The target is a TlpA disulfide reductase family protein from Prevotella.

Target sequence: MKLQLSLTTALMLTTAVAMANCGNQKVQNNQAATPDAIQQEANDTLEDQPMAPDFELTDINGKQFKLSSLRGKIVVIDFWGSWCGWCVKGMPEMKKYYEKYKGKMEIVGVDCGDTKEQWKAAVDNLSLPWIHVYNPQGAGDITQEYGIQGFPTKFIVGKDGKLITFVIGEDPAFYTTLDEVMEKE

Starting minibinder sequence: QLERMRRLVAKLYAFGAEHAEEYYERGGAKGLLRALLRFAEEEAGPTERNLTHARIVYAAFRYRLKRAHQ

Computed backbone of the complex, before any changes:
Amino acid sequence: MKLQLSLTTALMLTTAVAMANCGNQKVQNNQAATPDAIQQEANDTLEDQPMAPDFELTDINGKQFKLSSLRGKIVVIDFWGSWCGWCVKGMPEMKKYYEKYKGKMEIVGVDCGDTKEQWKAAVDNLSLPWIHVYNPQGAGDITQEYGIQGFPTKFIVGKDGKLITFVIGEDPAFYTTLDEVMEKE
Amino acid sequence: QLERMRRLVAKLYAFGAEHAEEYYERGGAKGLLRALLRFAEEEAGPTERNLTHARIVYAAFRYRLKRAHQ
């Protein structure tokens, strides 16, 4: 914004404005005086609820899994690894919430930074009963697409595949947020 | 490559922490999204991945701000 000229001039100059406030088009994207926020959204092509990036990874049973196969349910995506102390420490709480919302919500654990042998052992030893997929190192690694900054990182994805929000780290706020999302579903 | 990705996402978070409420109040959810997309483009270019990162960061701020305005 401060590196560009004011964006208001670009919008003002290109819109078909036939309204009483012909001298001020900044309001079409800001505190517009008219109740045409619906009209502005209809005229803008910008989708304001982005899709969670889809992916296809191999699950713990050796089958291909697509995130998009879970349309119709709320999905929690947990980026973790067995080497991650906070990830492991948080698993008992996640199991409680898995049972609380079973049938309405799925959990997809995306294992990062383990060998396949470490991954399978950790899933078994920790008794993690949800969907598990392996994130490959190099080509096909989805952590870059999701912009993962640290572990764990947990995303909440809506029934339509749109990204609702996410939380970085093992933070109790994630479960408060999950309850809020599930209440409105 | 990975380090560069982490820097962009961190800058997007810092930008949002400082400016997201202002953009949301002025232009709503779409105004905030537009600001984050432009920031990503200016910082690292308009690659599909960089814009995806902007959309991901946007979702976290949108969620917080939508809650705050209920």

All structures and effects described here come from computation, not from experiment.

## Arg38Lys

What happens when Arg38, a helix 2 binder residue with no consistent target contact, becomes lysine? Predicted binding is essentially unchanged, and the starting design remains the current lead. Lysine finds no partner either, so keeping a positive charge outside the interface probably alters little.

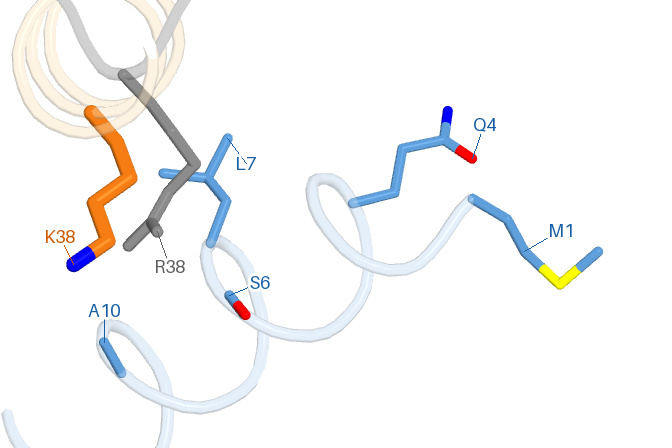
Arg38Lys near target Met1, Gln4 and Leu7, with the old side chain gray, the new one orange and target residues blue. Dashes in these pictures mark polar contacts in a single prediction; only those that persist from model to model count as bonds in the text.

## Ala60Val

Binder Ala60, in helix 3, rests against target Phe166, so how does the larger valine fare? The swap is predicted to improve binding, and this mutant becomes the current lead. Valine keeps the Phe166 contact, while the binder resettles and its Lys30 reaches target Leu46. A little more nonpolar surface plausibly fits the aromatic ring more closely.

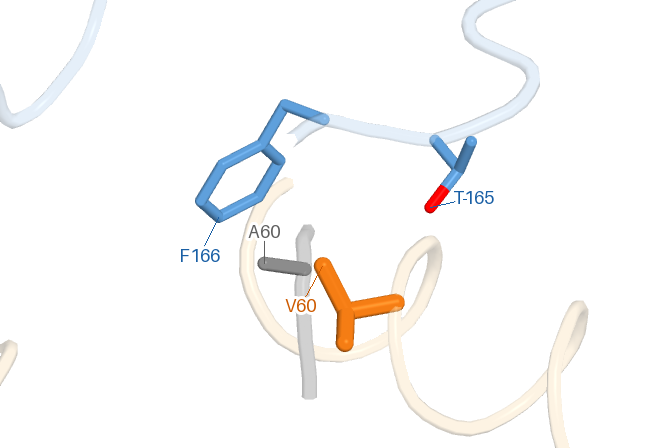
Ala60Val beside target Thr165 and Phe166.

## Phe61Tyr

Next door, binder Phe61 has no regular partner on the target in the current lead. Does adding a hydroxyl matter? Predicted binding is far weaker, and phenylalanine stays.

Tyrosine makes no lasting contact itself, but the binder moves. Its Lys30 and Leu33 lose target Leu46, and its Arg62 loses a hydrogen bond to the backbone of target Asp48. The hydroxyl may disturb how the helices sit, though no direct contact explains it.

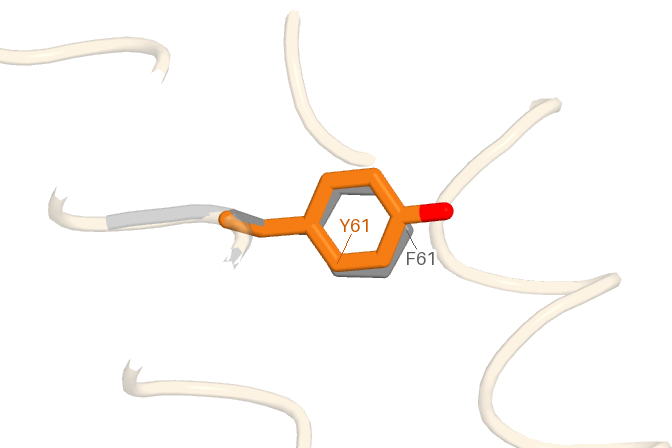
Phe61Tyr, with the old binder laid onto the new pose and no target residue close enough to draw.

## Val60Pro

Can proline stand in for binder Val60 against target Phe166? The mutant outperforms valine in silico and takes over as the current lead. Proline still meets Phe166, and binder Leu33 gains a contact with target Pro50.

Proline usually disrupts helices because it lacks a backbone amide hydrogen. Here its compact ring may nestle against the aromatic side chain, or a local bend may present the helix more favorably.

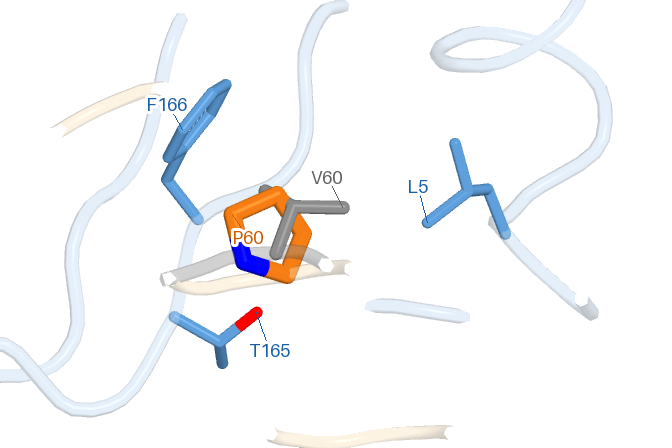
Val60Pro near target Leu5, Thr165 and Phe166, with the old binder laid onto the new pose.

## Pro60Ile

What if isoleucine replaces binder Pro60 at the same contact with target Phe166? The swap is computed to be strongly unfavorable, so proline is kept. The mutant cannot be placed reliably on the target, leaving no contacts to interpret. Since valine is tolerated and isoleucine is only one carbon larger, room for a branched side chain may be tight.

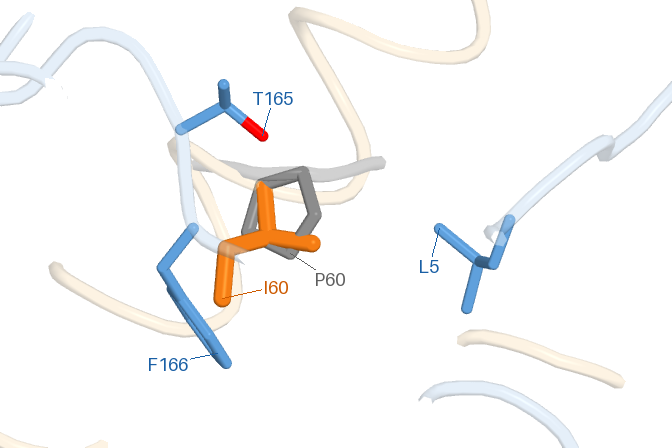
Pro60Ile laid onto the earlier pose, near target Leu5, Thr165 and Phe166.

## Glu18Tyr

Binder Glu18, in helix 1, only grazes target Asn21. What does an aromatic ring do here? It is computed to be neutral, and the current lead stands. Tyrosine settles on no target residue, suggesting that this position is too peripheral to use the added surface.

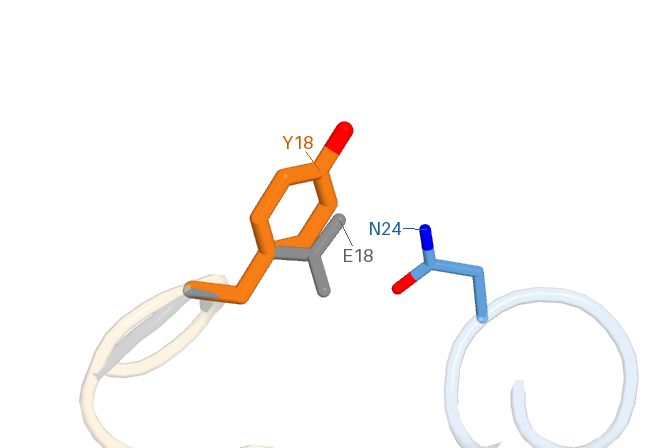
Glu18Tyr near target Asn24, with the old binder laid onto the new pose.

## Ala68Arg

Near the end of helix 3, binder Ala68 touches target Met1. How does a long, charged arginine compare? The two perform alike in silico, and alanine stays. Arginine holds no persistent contact, so the touch on the target's terminus probably contributes little.

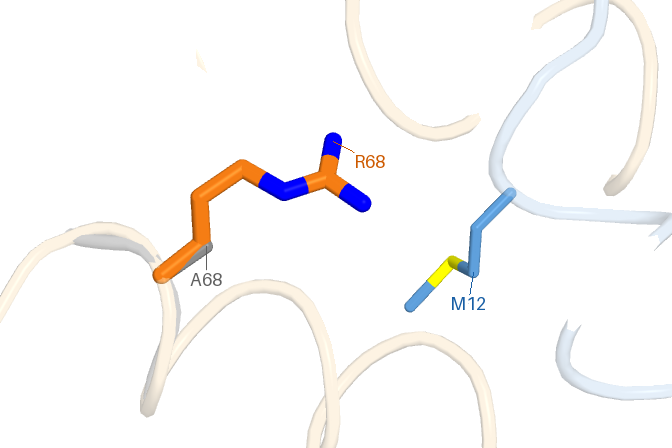
Ala68Arg near target Met12, with the old binder laid onto the new pose.

## His53Asn

Binder His53, in helix 3, hydrogen-bonds to the backbone of target Gln144. Can asparagine do that job? Predicted binding holds level, and the swap is not carried forward.

Asparagine bonds to the backbone of both Gln144 and Glu145 on the target. Elsewhere, binder Ala29 and Arg62 gain interactions with target Asp48, while binder Ile56 loses target Leu163. Either polar side chain seems to serve, and the other changes may cancel.

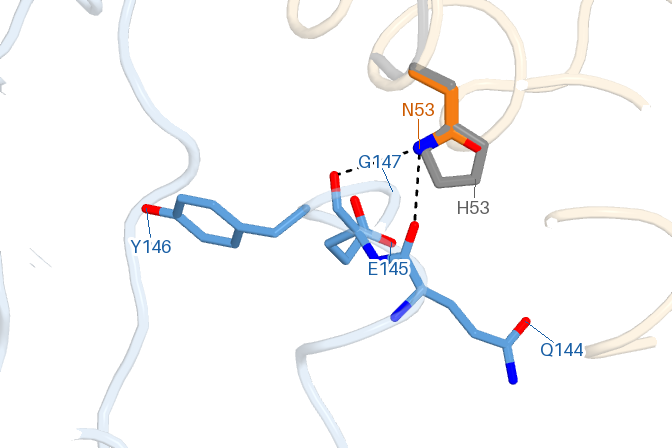
His53Asn beside target Gln144 through Gly147, with the old binder laid onto the new pose.

## Ala68Leu

Would a nonpolar leucine suit the spot where binder Ala68 meets target Met1? It is expected neither to help nor to hurt, so the current lead remains. Leucine has no stable partner, although binder Tyr58 and Arg62 add polar interactions with target Asp48. As with arginine, the position appears to matter little.

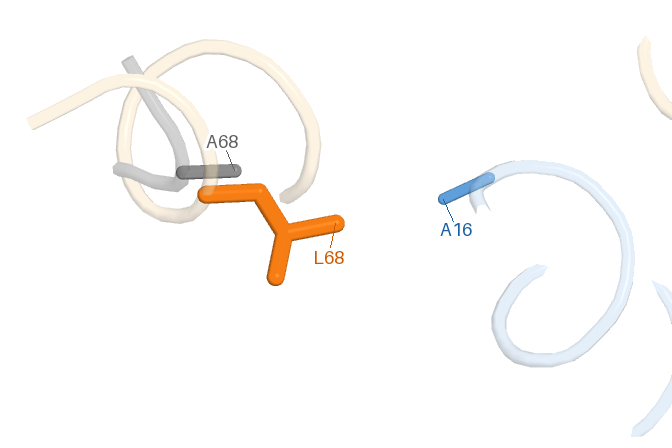
Ala68Leu near target Ala16, with the old binder laid onto the new pose.

## Arg49Leu

Binder Arg49, in helix 3, lies against target Gln144, hydrogen-bonds to it and forms a salt bridge with target Glu145. What follows when it becomes leucine? Predicted binding is about the same, and arginine is retained. Leucine simply leans on Glu145. The polar bonds may be worth little on balance, as often happens when water competes for them.

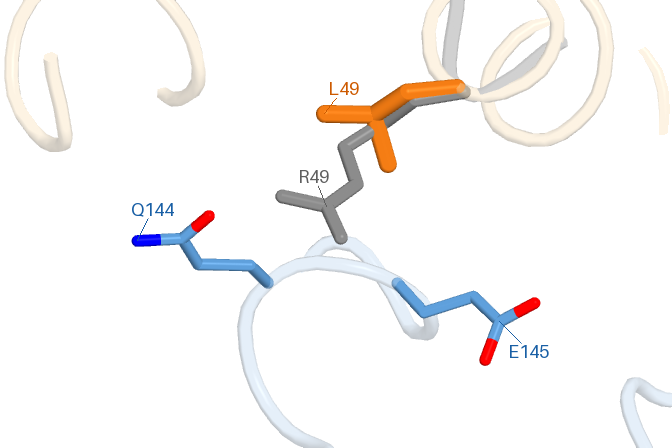
Arg49Leu beside target Gln144 and Glu145, with the old binder laid onto the new pose.

## Tyr58Asn

Binder Tyr58, in helix 3, lies across Asp48 and Pro50 in a target loop and hydrogen-bonds to the Asp48 backbone. Can the smaller asparagine take its place? The swap is predicted to impair binding severely and is dropped. No dependable bound arrangement emerges. Asparagine probably lacks both the reach for that backbone bond and the broad ring that covers the loop.

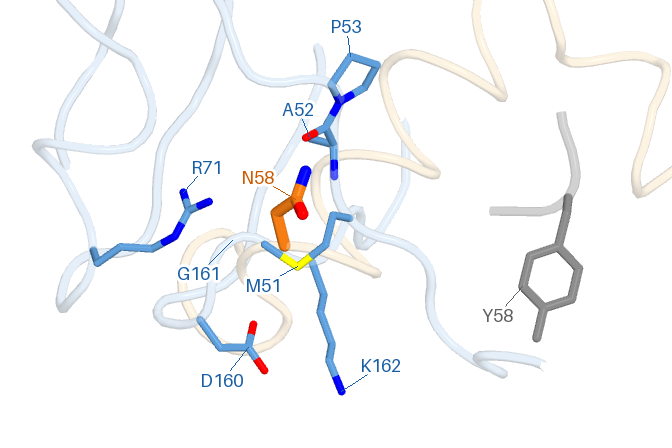
Tyr58Asn laid onto the earlier pose, with target residues including Met51, Ala52, Pro53 and Lys162.

## Arg64Gln

Binder Arg64, in helix 3, hydrogen-bonds to target Thr177 and pairs with the charge of target Glu180. What does an uncharged glutamine change? The mutant ties with the current lead in silico and is set aside.

Glutamine keeps neither interaction. However, binder Arg67 no longer sits near the like-charged target Lys184, and binder Arg62 gains a salt bridge to target Asp48, which may offset the loss.

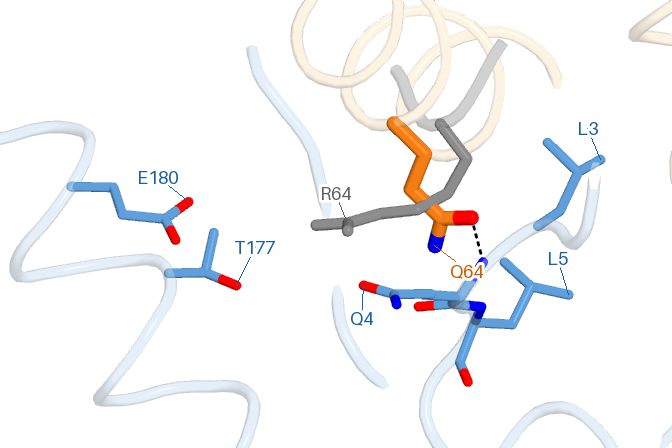
Arg64Gln with target Leu3, Gln4, Leu5, Thr177 and Glu180.

## Pro60Gln

How does a flexible, polar glutamine fare where binder Pro60 meets target Phe166? It is expected to hurt, and proline stays. Glutamine touches Phe166 and even hydrogen-bonds to its backbone. Binder His53 gains target Gly147, but binder Leu33 loses target Pro50. The added bond apparently cannot replace the fit of a compact ring.

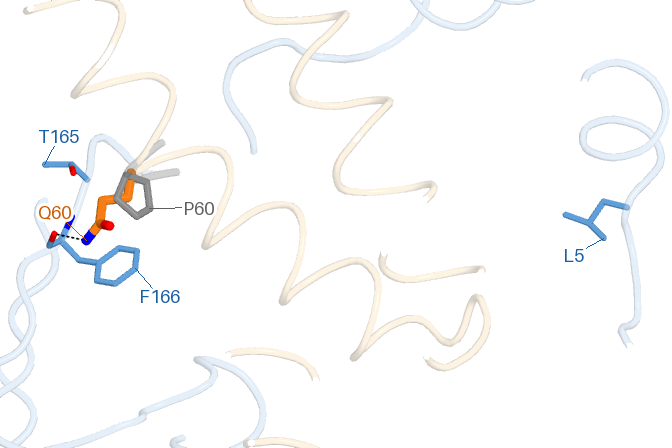
Pro60Gln near target Leu5, Thr165 and Phe166.

## Arg49Ala

What if binder Arg49, with its bonds to target Gln144 and Glu145, is trimmed to alanine? The effect is computed to be negligible, leaving the current lead in place. Alanine maintains no target contact. Together with the leucine mutant, this suggests that the arginine is dispensable despite looking well connected.

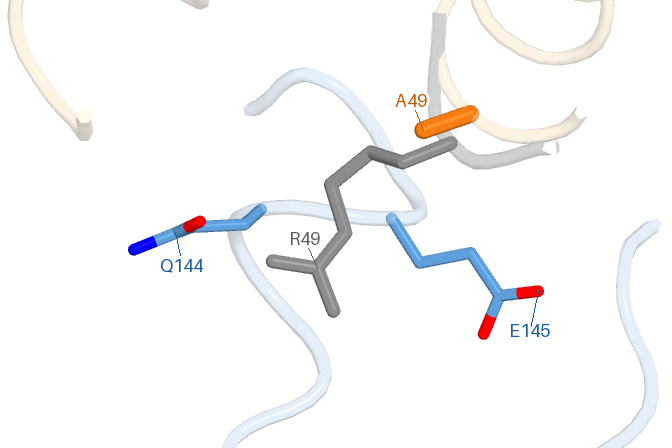
Arg49Ala beside target Gln144 and Glu145.

## Glu22His

Binder Glu22, in helix 1, just brushes target Asn30. Does histidine make a difference? Predicted binding is comparable, and glutamate stays. Histidine engages nothing consistently, as might be expected at the fringe of the site. The salt bridge from binder Arg62 to target Asp48 reappears without evident benefit.

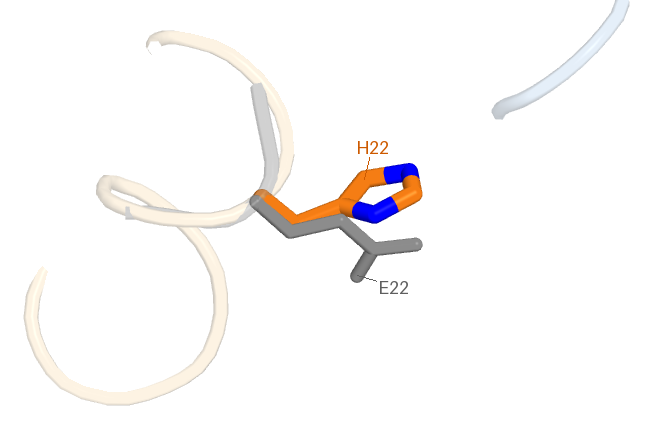
Glu22His, with the old binder laid onto the new pose and no target residue close enough to draw.

## Arg26Glu

Binder Arg26, in helix 1, sits against target Ala32. What does reversing its charge do? The mutant matches the current lead in silico and is not adopted. Glutamate gives up the Ala32 contact, while binder Arg62 again pairs with target Asp48. With no charged target partner at position 26, the sign of the charge probably matters little.

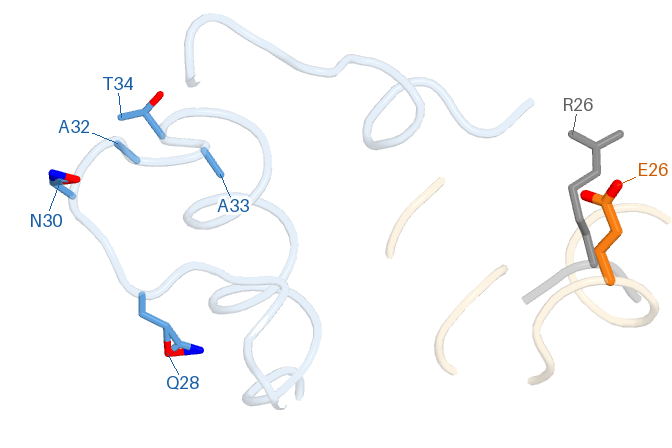
Arg26Glu near target Gln28, Asn30, Ala32, Ala33 and Thr34.

## What the predictions favor

The best design differs from the start only by Ala60Pro, reached by way of valine, and its predicted binding is far stronger.

Final sequence: QLERMRRLVAKLYAFGAEHAEEYYERGGAKGLLRALLRFAEEEAGPTERNLTHARIVYAPFRYRLKRAHQ

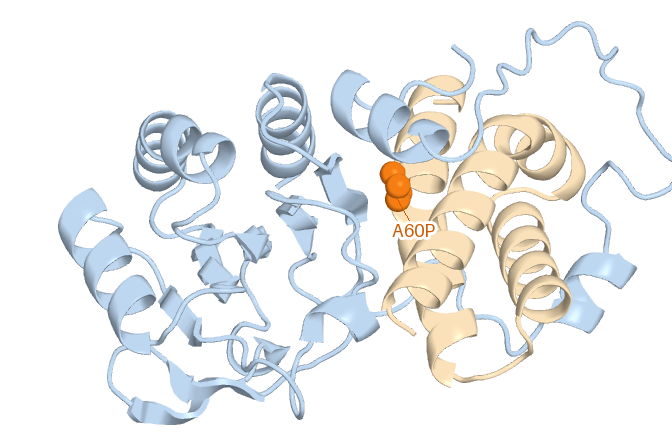
The final complex, with the target pale blue, the binder pale orange and binder Pro60 as orange spheres.

In the modelled complex, binder helix 3 carries most of the interface. At position 60, the predictions favor a compact nonpolar side chain against target Phe166: proline first, then valine, then alanine. At position 58, they favor tyrosine, whose ring and hydroxyl both engage the target loop around Asp48 and Pro50. They also favor keeping binder Phe61, which touches target Leu3 and Leu5 in the final model.

Binder Ile56 sits in a hydrophobic patch that includes target Tyr146, Phe155, Leu163 and Phe166, while binder Tyr63 spans target Ile164, Thr165 and Val181 and hydrogen-bonds to target Glu180. Neither is swapped, so the case for keeping them rests on structure alone. Binder positions 18, 22, 26, 38, 49, 53, 64 and 68 tolerate the swaps tried, even where a salt bridge is lost.

The predictions argue against longer side chains such as isoleucine or glutamine at binder position 60, a small polar replacement for Tyr58, and a hydroxyl on Phe61. Overall, they favor a close nonpolar and aromatic fit in the middle of helix 3 over extra polar bonds around it.